Substitutions in a minibinder designed against Prp31

A leucine near the C terminus of the target sat in a run of hydrophobic side chains, and the first helix of a 72-residue minibinder was modelled against it. The target was the U4/U6 small nuclear ribonucleoprotein Prp31 from Myxobolidae, or possibly one domain of it.

Target sequence: MSLADELLADFEDLAQDTAADQPSADYEAKNLESELVKAETKKSVFLVAKLLQNPESKAIMDEISKIDIKHLLADIDTEINIVYKFLKDIYNKRFPELESLVTSASEYIQTVHYLGNVTDAVKLDGIDFLPPAIKMVVTVTASTTLGEKLTDEEMVCVNETCQYFFDLMDLKVRFLLIFII

Starting binder: SKDEEIRFIYEFLKEVFEASVNNKKLRKEVKNAFISFRDYIKEKEEKGEEVSKEELKKFMYKYPFAFEEAAN

Predicted complex (target, then binder):
């Protein structure tokens, strides 16, 4: 019995054993065309490779990638605004006047992170994220705030919220660098 | 236009700087890049020389590579 006869017999046995999962005649016809494409793999790869290497196709894929990153950047900004509103709701107990003094989400969150639960004798001299006039007003207003100290649990929440903001900004940097390329 | 590309570079540097709140090394690199680019543009204006798009592309190419190093 030749090797070819053994392989043919094995194929016929396999086909009979798979009758329950055997595809339809239309499916088998599509499989044969797929096998023919695989048998011409180098030729089919050249067709696909030439298409993907086409400068016009590459430019289109690059533009699609930039659109996706632009949407991700917008989603990050939306998430930062949500974080900002959430932080205000918690931190207004500590320093209710702050939100009217520092109206930028980024500046507000960084100020909250810096101050924490301390508003008397605040020193903002070394901070680079606030304008000098704003530092002065925040310092004076903090010393006379009507706010109350946060509990340890509330301060954990504040710190976690601020850290999430920093994580979002780190992610935003990475997407900005990808977008420019 | 060249003015639009110069504005784009400024806006890119500004956005990276504003987002780099948690990375002092990156903030320093972006600030240095901002100053270097501004000085380059001023020098071209003082000499009456035009900035070619090819030279602007070199600046655009340089920054992501340098900033990615500092960001990591």
């Amino acid at each position: 019995m030749s090797l070819a006869d053994e392989l043919l017999a094995d194929f016929e046995d396999l086909a009979q054993d798979t009758a329950a999962d055997q595809p339809s005649a239309d499916y088998e016809a599509k499989n044969l065309e797929s096998e023919l494409v695989k048998a011409e793999t180098k030729k089919s790869v050249f067709l696909v490779a030439k298409l993907l290497q086409n400068p016009e196709s590459k430019a289109i894929m690059d533009e699609i990638s930039k659109i996706d990153i632009k949407h991700l950047l917008a989603d990050i900004d939306t998430e930062i605004n949500i974080v900002y509103k959430f932080l205000k709701d918690i931190y207004n107990k500590r320093f209710p006047e702050l939100e009217s003094l520092v109206t930028s989400a980024s500046e507000y969150i960084q100020t909250v992170h810096y101050l924490g639960n301390v508003t008397d004798a605040v020193k903002l001299d070394g901070i680079d994220f606030l304008p000098p006039a704003i530092k002065m007003v925040v310092t004076v207003t903090a010393s006379t705030t009507l706010g109350e100290k946060l509990t340890d649990e509330e301060m954990v929440c504040v710190n976690e919220t601020c850290q999430y903001f920093f994580d979002l900004m780190d992610l935003k940097v990475r997407f900005l660098l990808i977008f420019i390329i | 236009s060249k003015d639009e590309e110069i504005r784009f570079i400024y806006e890119f540097l500004k956005e990276v700087f504003e987002a780099s709140v948690n990375n002092k090394k990156l903030r320093k690199e972006v600030k240095n890049a901002f100053i270097s680019f501004r000085d380059y543009i001023k020098e071209k204006e003082e000499k009456g020389e035009e900035v070619s798009k090819e030279e602007l592309k070199k600046f655009m190419y340089k920054y992501p590579f340098a900033f990615e190093e500092a960001a990591n």

All structures and outcomes here were computed, and none was verified by measurement. Substitutions were made only in the binder, and each variant was built on and compared with the template, meaning the best design up to that point.

1. p.Val16Ala + p.Met60Ile was predicted to destabilize the complex severely and was discarded. In the template, Val16 in helix 1 lay against target Leu176, and Met60 in helix 3 against target Ile180. The variant could not be placed reliably. Alanine is smaller than valine and isoleucine has less reach than methionine, so either could have loosened the hydrophobic packing.

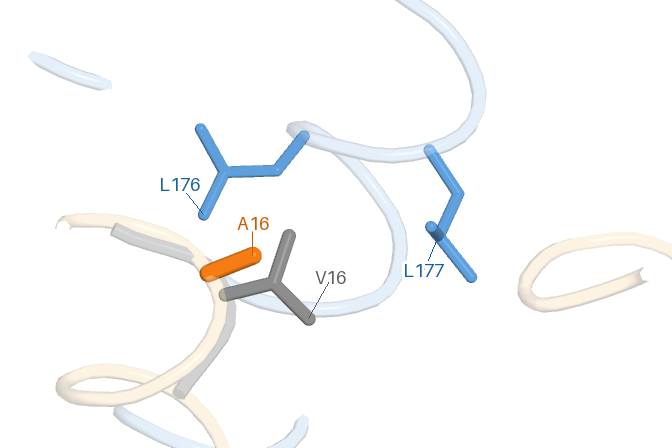
p.Val16Ala overlaid on the template pose near target Leu176 and Leu177, with the old side chain gray, the new one orange and target residues blue. In every panel, a dashed line is a polar contact in that particular model; the text follows the consensus of the predictions, so the two can differ.

2. p.Val21Arg ranked far lower and was dropped. Val21, in the loop after helix 1, had nestled against target Gln110, Phe166 and Met169. With arginine there, no dependable pose emerged. A long, charged side chain probably suited this largely nonpolar spot poorly.

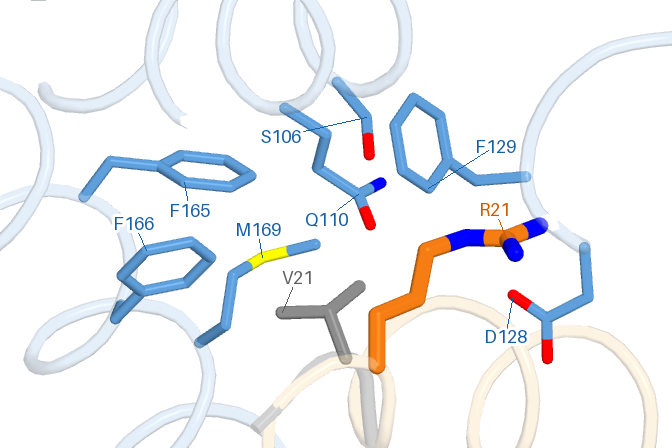
p.Val21Arg overlaid on the template pose near target Gln110, Phe166 and Met169.

3. p.Phe12Val + p.Glu15Tyr + p.Met60Val was expected to reduce affinity sharply, so the template stood. Phe12 and Glu15 in helix 1 had both touched target Leu176, while Phe12 and Met60 shared target Ile180. The new arrangement was too uncertain to interpret. Both valines removed nonpolar bulk, a plausible cost, although the tyrosine could also have contributed.

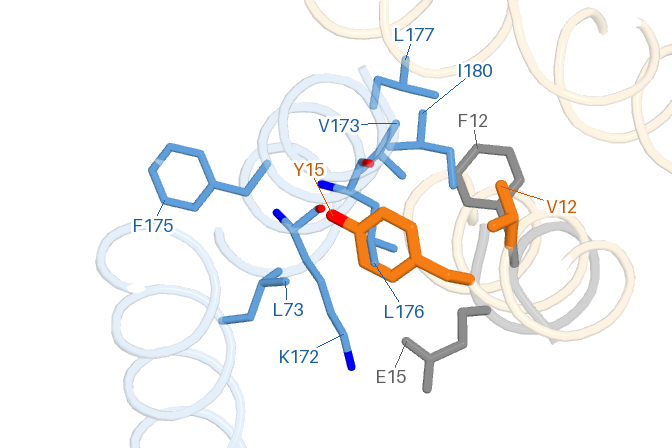
p.Phe12Val and p.Glu15Tyr overlaid on the template pose near target Lys172, Leu176 and Ile180.

4. p.Glu15Trp + p.Ser20Val + p.Pro64Ile was predicted to impair binding greatly and was not kept. Glu15 had rested on target Leu176, loop residue Ser20 had grazed target Val173, and Pro64 in helix 3 had met target Ile180 and Ile181. The model found no convincing placement, so the cause remained open, but making these positions more hydrophobic was evidently not enough.

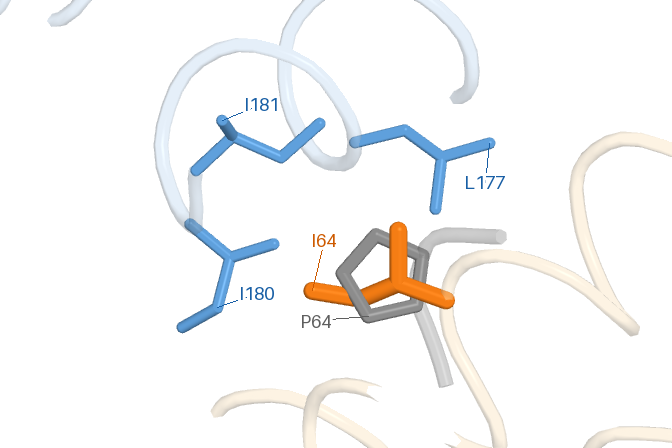
p.Pro64Ile overlaid on the template pose near target Leu177, Ile180 and Ile181.

5. p.Leu26Phe ranked about level with the template, which was retained. At this helix 2 position, phenylalanine leaned on target Val173 just as leucine had. The pose shifted: binder Asn22 gained a hydrogen bond to the backbone of target Phe166, while binder Pro64 lost target Ile180. Gain and loss may have cancelled.

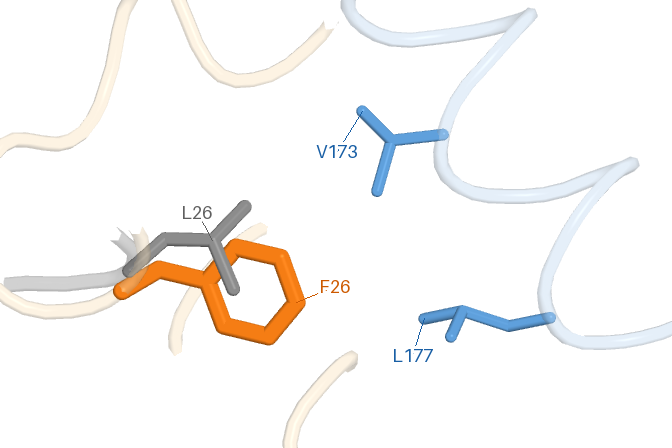
p.Leu26Phe near target Val173 and Leu177, with the old binder overlaid on the new pose.

6. p.Phe12Trp + p.Phe17Tyr + p.Phe34Met was predicted to stabilize the complex substantially and became the template. Trp12 kept the phenylalanine's contacts with target Leu176 and Ile180, reached target Leu177, and hydrogen-bonded to the Leu176 backbone. An indole offers both a broad nonpolar face and an NH donor, which suited that surface. Position 17 in helix 1 and position 34 in helix 2 had no consistent target contact before or after. As the pose adjusted, binder Asn22 met target Asp170 and binder Met60 left target Ile180. The tryptophan was an attractive explanation, but it was not tested alone.

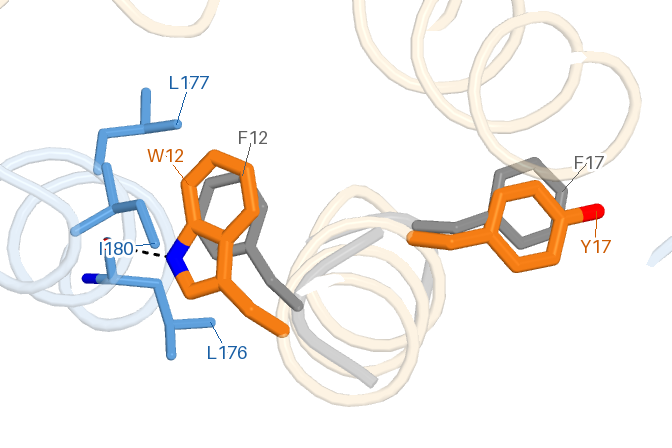
p.Phe12Trp and p.Phe17Tyr, with target Leu176, Leu177 and Ile180.

7. p.Ala71Leu was expected to enhance affinity and was carried forward. Ala71, at the end of helix 3, had made no lasting contact, whereas leucine reached target Val173 and Arg174. A shift in pose also returned binder Met60 to target Ile180. The longer side chain probably extended the hydrophobic interface, since even arginine offers a nonpolar stem to pack against.

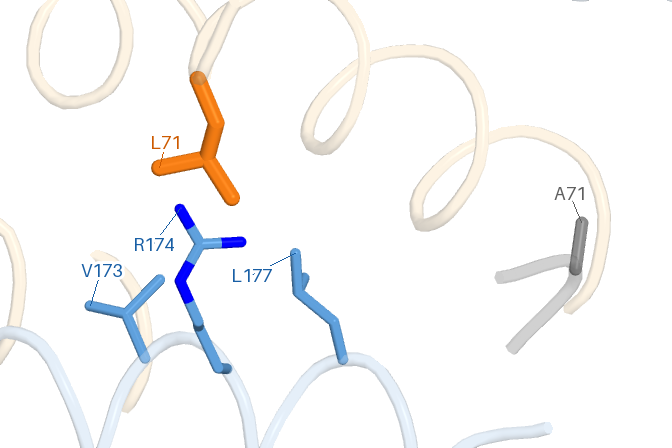
p.Ala71Leu near target Val173, Arg174 and Leu177, with the old binder overlaid on the new pose.

8. p.Tyr10Trp + p.Ile41Val + p.Pro64Leu left predicted binding essentially unchanged and was not adopted. Tyr10 in helix 1 had lain against target Leu7 and Phe11 and hydrogen-bonded to the Leu7 backbone; in the shifted pose, Trp10 had no steady partner. Position 41 in helix 2 lost its faint contact with target Ala4. Leu64 kept target Ile180 and Ile181 and added Leu177, perhaps offsetting those losses.

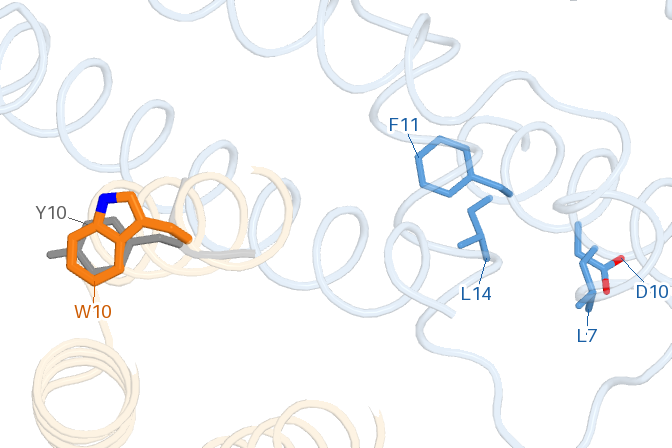
p.Tyr10Trp with target Leu7, Asp10, Phe11 and Leu14.

9. p.Ile41Val, on its own, ranked lower and was set aside. Isoleucine had only brushed target Ala4, and valine brushed Leu3 and Ala4. Farther away, binder Leu71 lost target Val173. The local contacts did not explain the decline, though the smaller side chain might have altered packing within the binder.

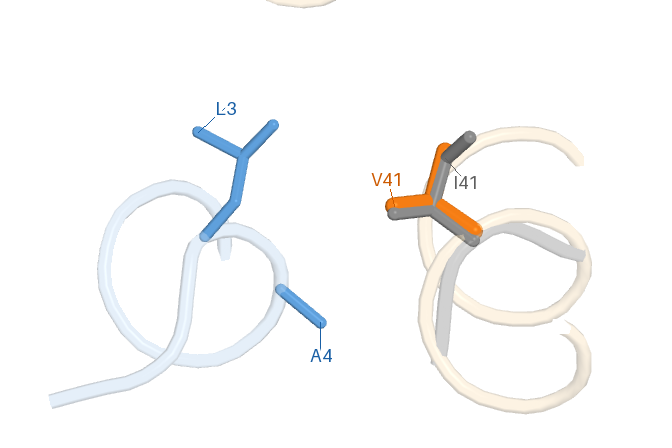
p.Ile41Val beside target Leu3 and Ala4.

10. p.Pro64Leu, on its own, neither raised nor lowered the expected affinity appreciably, and the template stayed. Leucine held target Ile180 but traded Ile181 for Leu177. With the accompanying shift, binder Val16 reached target Leu177 and binder Tyr17 reached target Leu14. Extra contacts therefore did not guarantee a better design.

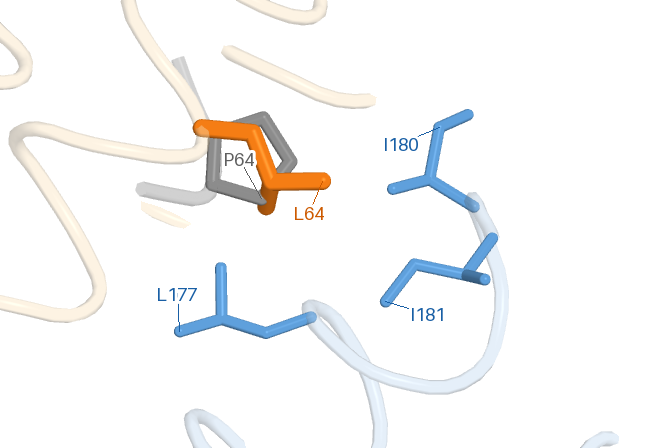
p.Pro64Leu beside target Leu177, Ile180 and Ile181.

11. p.Lys2Asn + p.Tyr10Trp was predicted to improve binding and supplied the new template. Position 2, at the start of helix 1, made no steady target contact in either form. The pose shifted, and Trp10 covered target Leu7 and Phe11, replacing the tyrosine's backbone hydrogen bond with one to target Asp10. An indole suits a nonpolar patch bordered by a carboxylate. However, the same tryptophan had not engaged in variant 8, so its role seemed to depend on context, and Asn2 may have mattered too.

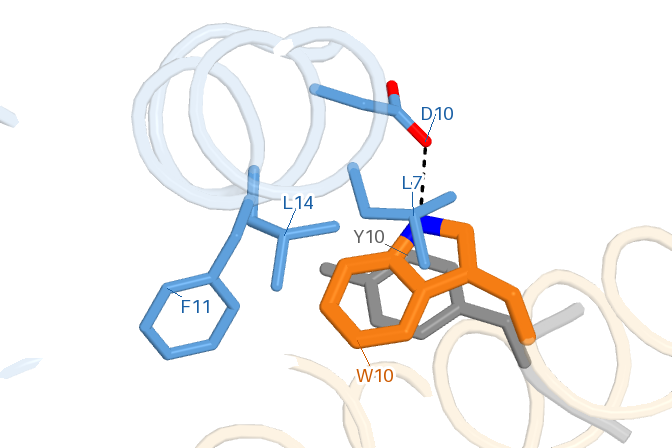
p.Tyr10Trp alongside target Leu7, Asp10, Phe11 and Leu14.

12. p.Arg7Asn + p.Trp10Phe was predicted to destabilize the complex markedly and was rejected. Arg7 in helix 1 had touched target Leu3 and formed a salt bridge with target Glu6, while Trp10 had engaged target Leu7, Asp10 and Phe11. Neither replacement kept a steady contact. As the pose moved, binder Lys14 lost its salt bridge to target Asp10, and binder Met34 and Lys42 parted from target Leu14 and Ala4, respectively. Removing a positive charge and a hydrogen-bond donor together probably weakened the hold on this acidic helix.

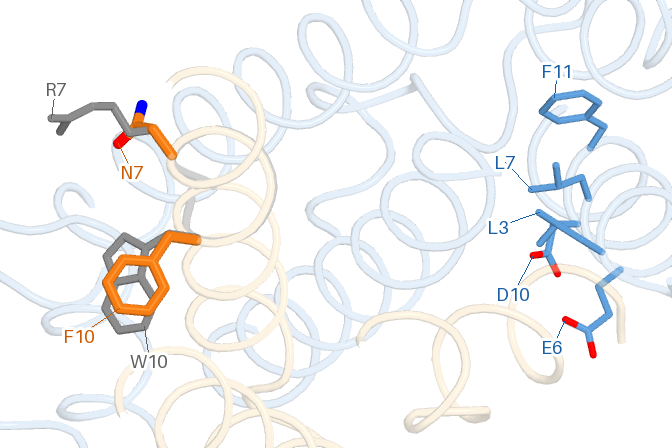
p.Arg7Asn and p.Trp10Phe with target Leu3, Glu6, Leu7, Asp10 and Phe11.

13. p.Lys31Ile ranked far below the template and went no further. Both lysine and isoleucine at this helix 2 position lay against target Phe11, and the only contact lost was between binder Lys42 and target Ala4. That hardly accounted for so large a fall. Lysine's positive charge or flexibility may have mattered near the target's acidic N-terminal helix.

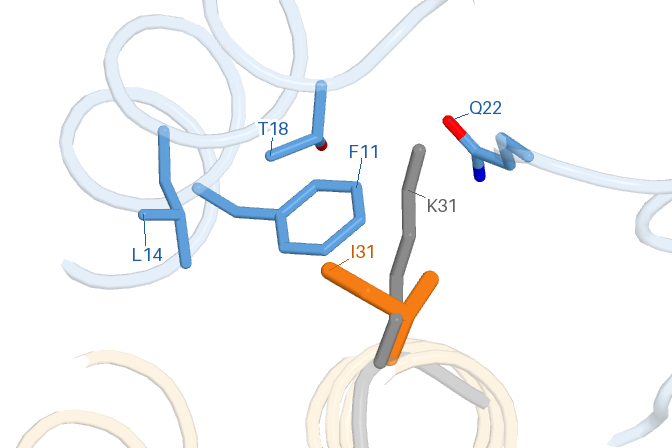
p.Lys31Ile near target Phe11 and Leu14, with the old binder overlaid on the new pose.

14. p.Phe8Tyr + p.Val21Thr + p.Lys31Leu was expected to reduce affinity greatly and was discarded. Phe8 in helix 1 had met target Phe179, Val21 had sat among target Gln110, Phe165, Phe166 and Met169, and Lys31 had touched target Phe11. No trustworthy pose remained. The variant put hydroxyl groups into mostly nonpolar contacts and again removed the lysine; any of these could have been responsible.

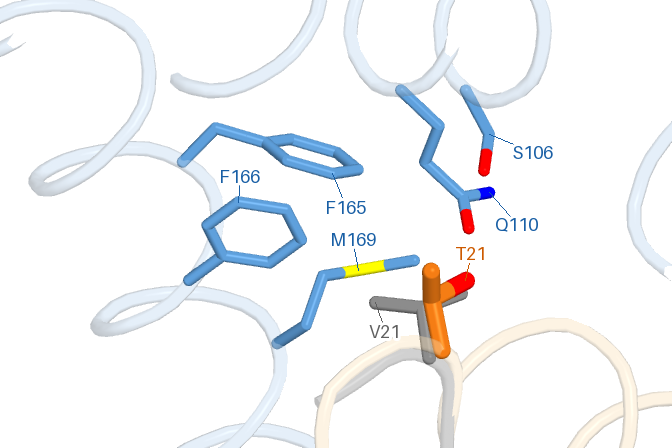
p.Val21Thr overlaid on the template pose near target Gln110, Phe165, Phe166 and Met169.

15. p.Phe67Tyr was predicted to impair binding severely, leaving the template in place. Phe67 in helix 3 had rested on target Leu177. The tyrosine met target Leu176 and Ile180 instead, with the binder in a different pose altogether. Burying a hydroxyl without a partner is costly, which may explain why one added oxygen upset the arrangement.

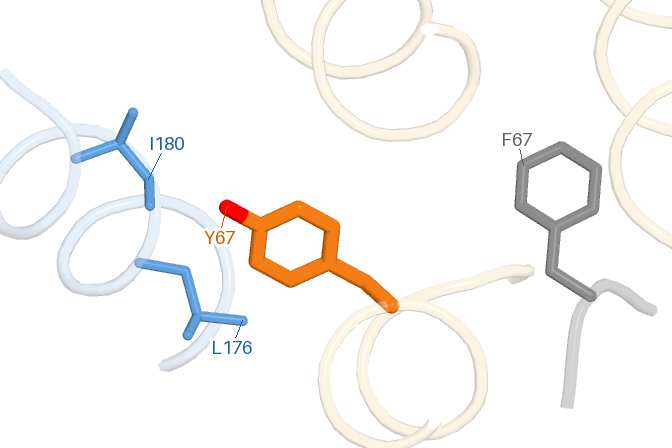
p.Phe67Tyr near target Leu176 and Ile180, with the old binder overlaid on the new pose.

16. p.Glu18Trp + p.Leu26Asn ranked much lower and was not retained. Glu18 in helix 1 had only skimmed target Leu14 and Met169, while Leu26 had covered target Val173. The variant's position on the target was unresolved. Phenylalanine had been tolerated at position 26, so polar asparagine may have been a poor partner for the valine, but crowding by Trp18 was also possible.

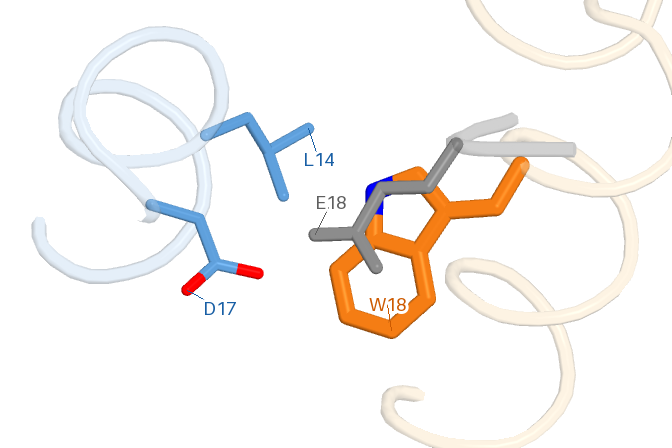
p.Glu18Trp overlaid on the template pose near target Leu14 and Asp17.

17. p.Phe37Leu + p.Arg38Glu was predicted to destabilize the complex considerably and was dropped. In helix 2, Phe37 had touched target Leu7 and Arg38 target Leu8. After a shift in pose, Leu37 had no regular contact, Glu38 touched both target leucines, and binder Ile41 settled against target Ala4. Losing the aromatic ring, or reversing a charge beside an acidic helix, could have outweighed those gains.

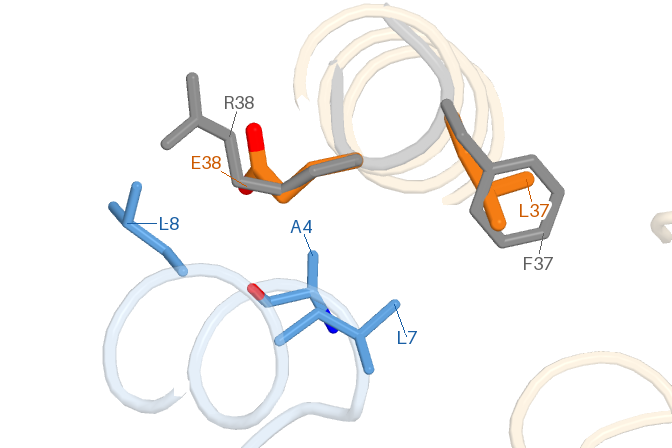
p.Phe37Leu and p.Arg38Glu near target Ala4, Leu7 and Leu8, with the old binder overlaid on the new pose.

18. p.Arg27Asn + p.Lys31Glu was expected to reduce affinity steeply and was rejected. Arg27 in helix 2 had formed a salt bridge with Asp128 in a target loop, and Lys31 had lain on target Phe11. The model could not settle on a pose. Asparagine cannot form a salt bridge and glutamate reversed the lysine's charge, so poorer electrostatic matching was a likely cause.

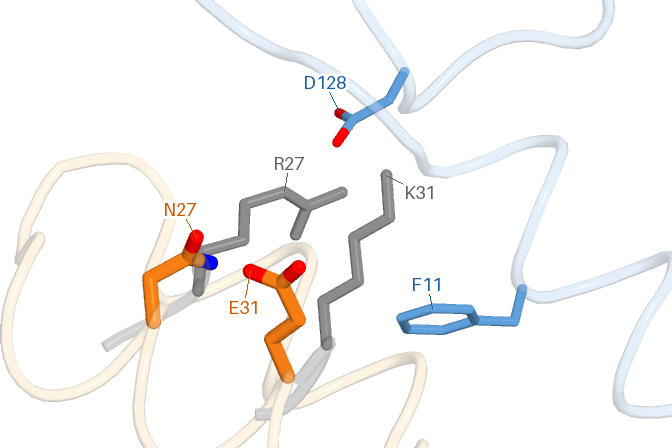
p.Arg27Asn and p.Lys31Glu with target Phe11 and Asp128.

The best design overall was variant 11, which ranked far higher than the starting binder and had a confidently predicted interface. It carried p.Lys2Asn + p.Tyr10Trp + p.Phe12Trp + p.Phe17Tyr + p.Phe34Met + p.Ala71Leu.

Final binder: SNDEEIRFIWEWLKEVYEASVNNKKLRKEVKNAMISFRDYIKEKEEKGEEVSKEELKKFMYKYPFAFEEALN

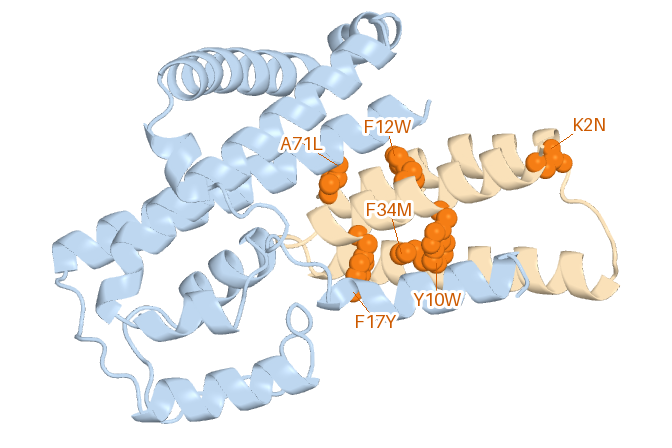
The whole final complex, with the target pale blue, the binder pale orange and side chains that differ from the start as orange spheres.

On the target's C-terminal helix, from Val173 to Ile180, the predictions favored hydrophobic cover: tryptophan at binder position 12, phenylalanine at 67, leucine at 71, and leucine or phenylalanine at 26. Binder Phe8, Val16 and Met60 completed that surface, position 64 accepted proline or leucine, and Val21 supplied a small nonpolar side chain beside target Phe166 and Met169.

On the target's N-terminal helix, they favored nonpolar packing bordered by positive charge. Binder Trp10, Met34 and Phe37 covered target Leu7, Phe11 and Leu14, while binder Arg7, Lys14 and Arg27 paired with target Glu6, Asp10 and the more distant Asp128. Support for most of these positions came from contacts or combined substitutions. The clearest things to avoid, each tested alone, were arginine at binder position 21, isoleucine in place of Lys31, tyrosine at 67 and, less severely, valine at 41. More tentatively, the predictions favored keeping the basic side chains that faced the target and not shrinking the hydrophobic ones or making them polar.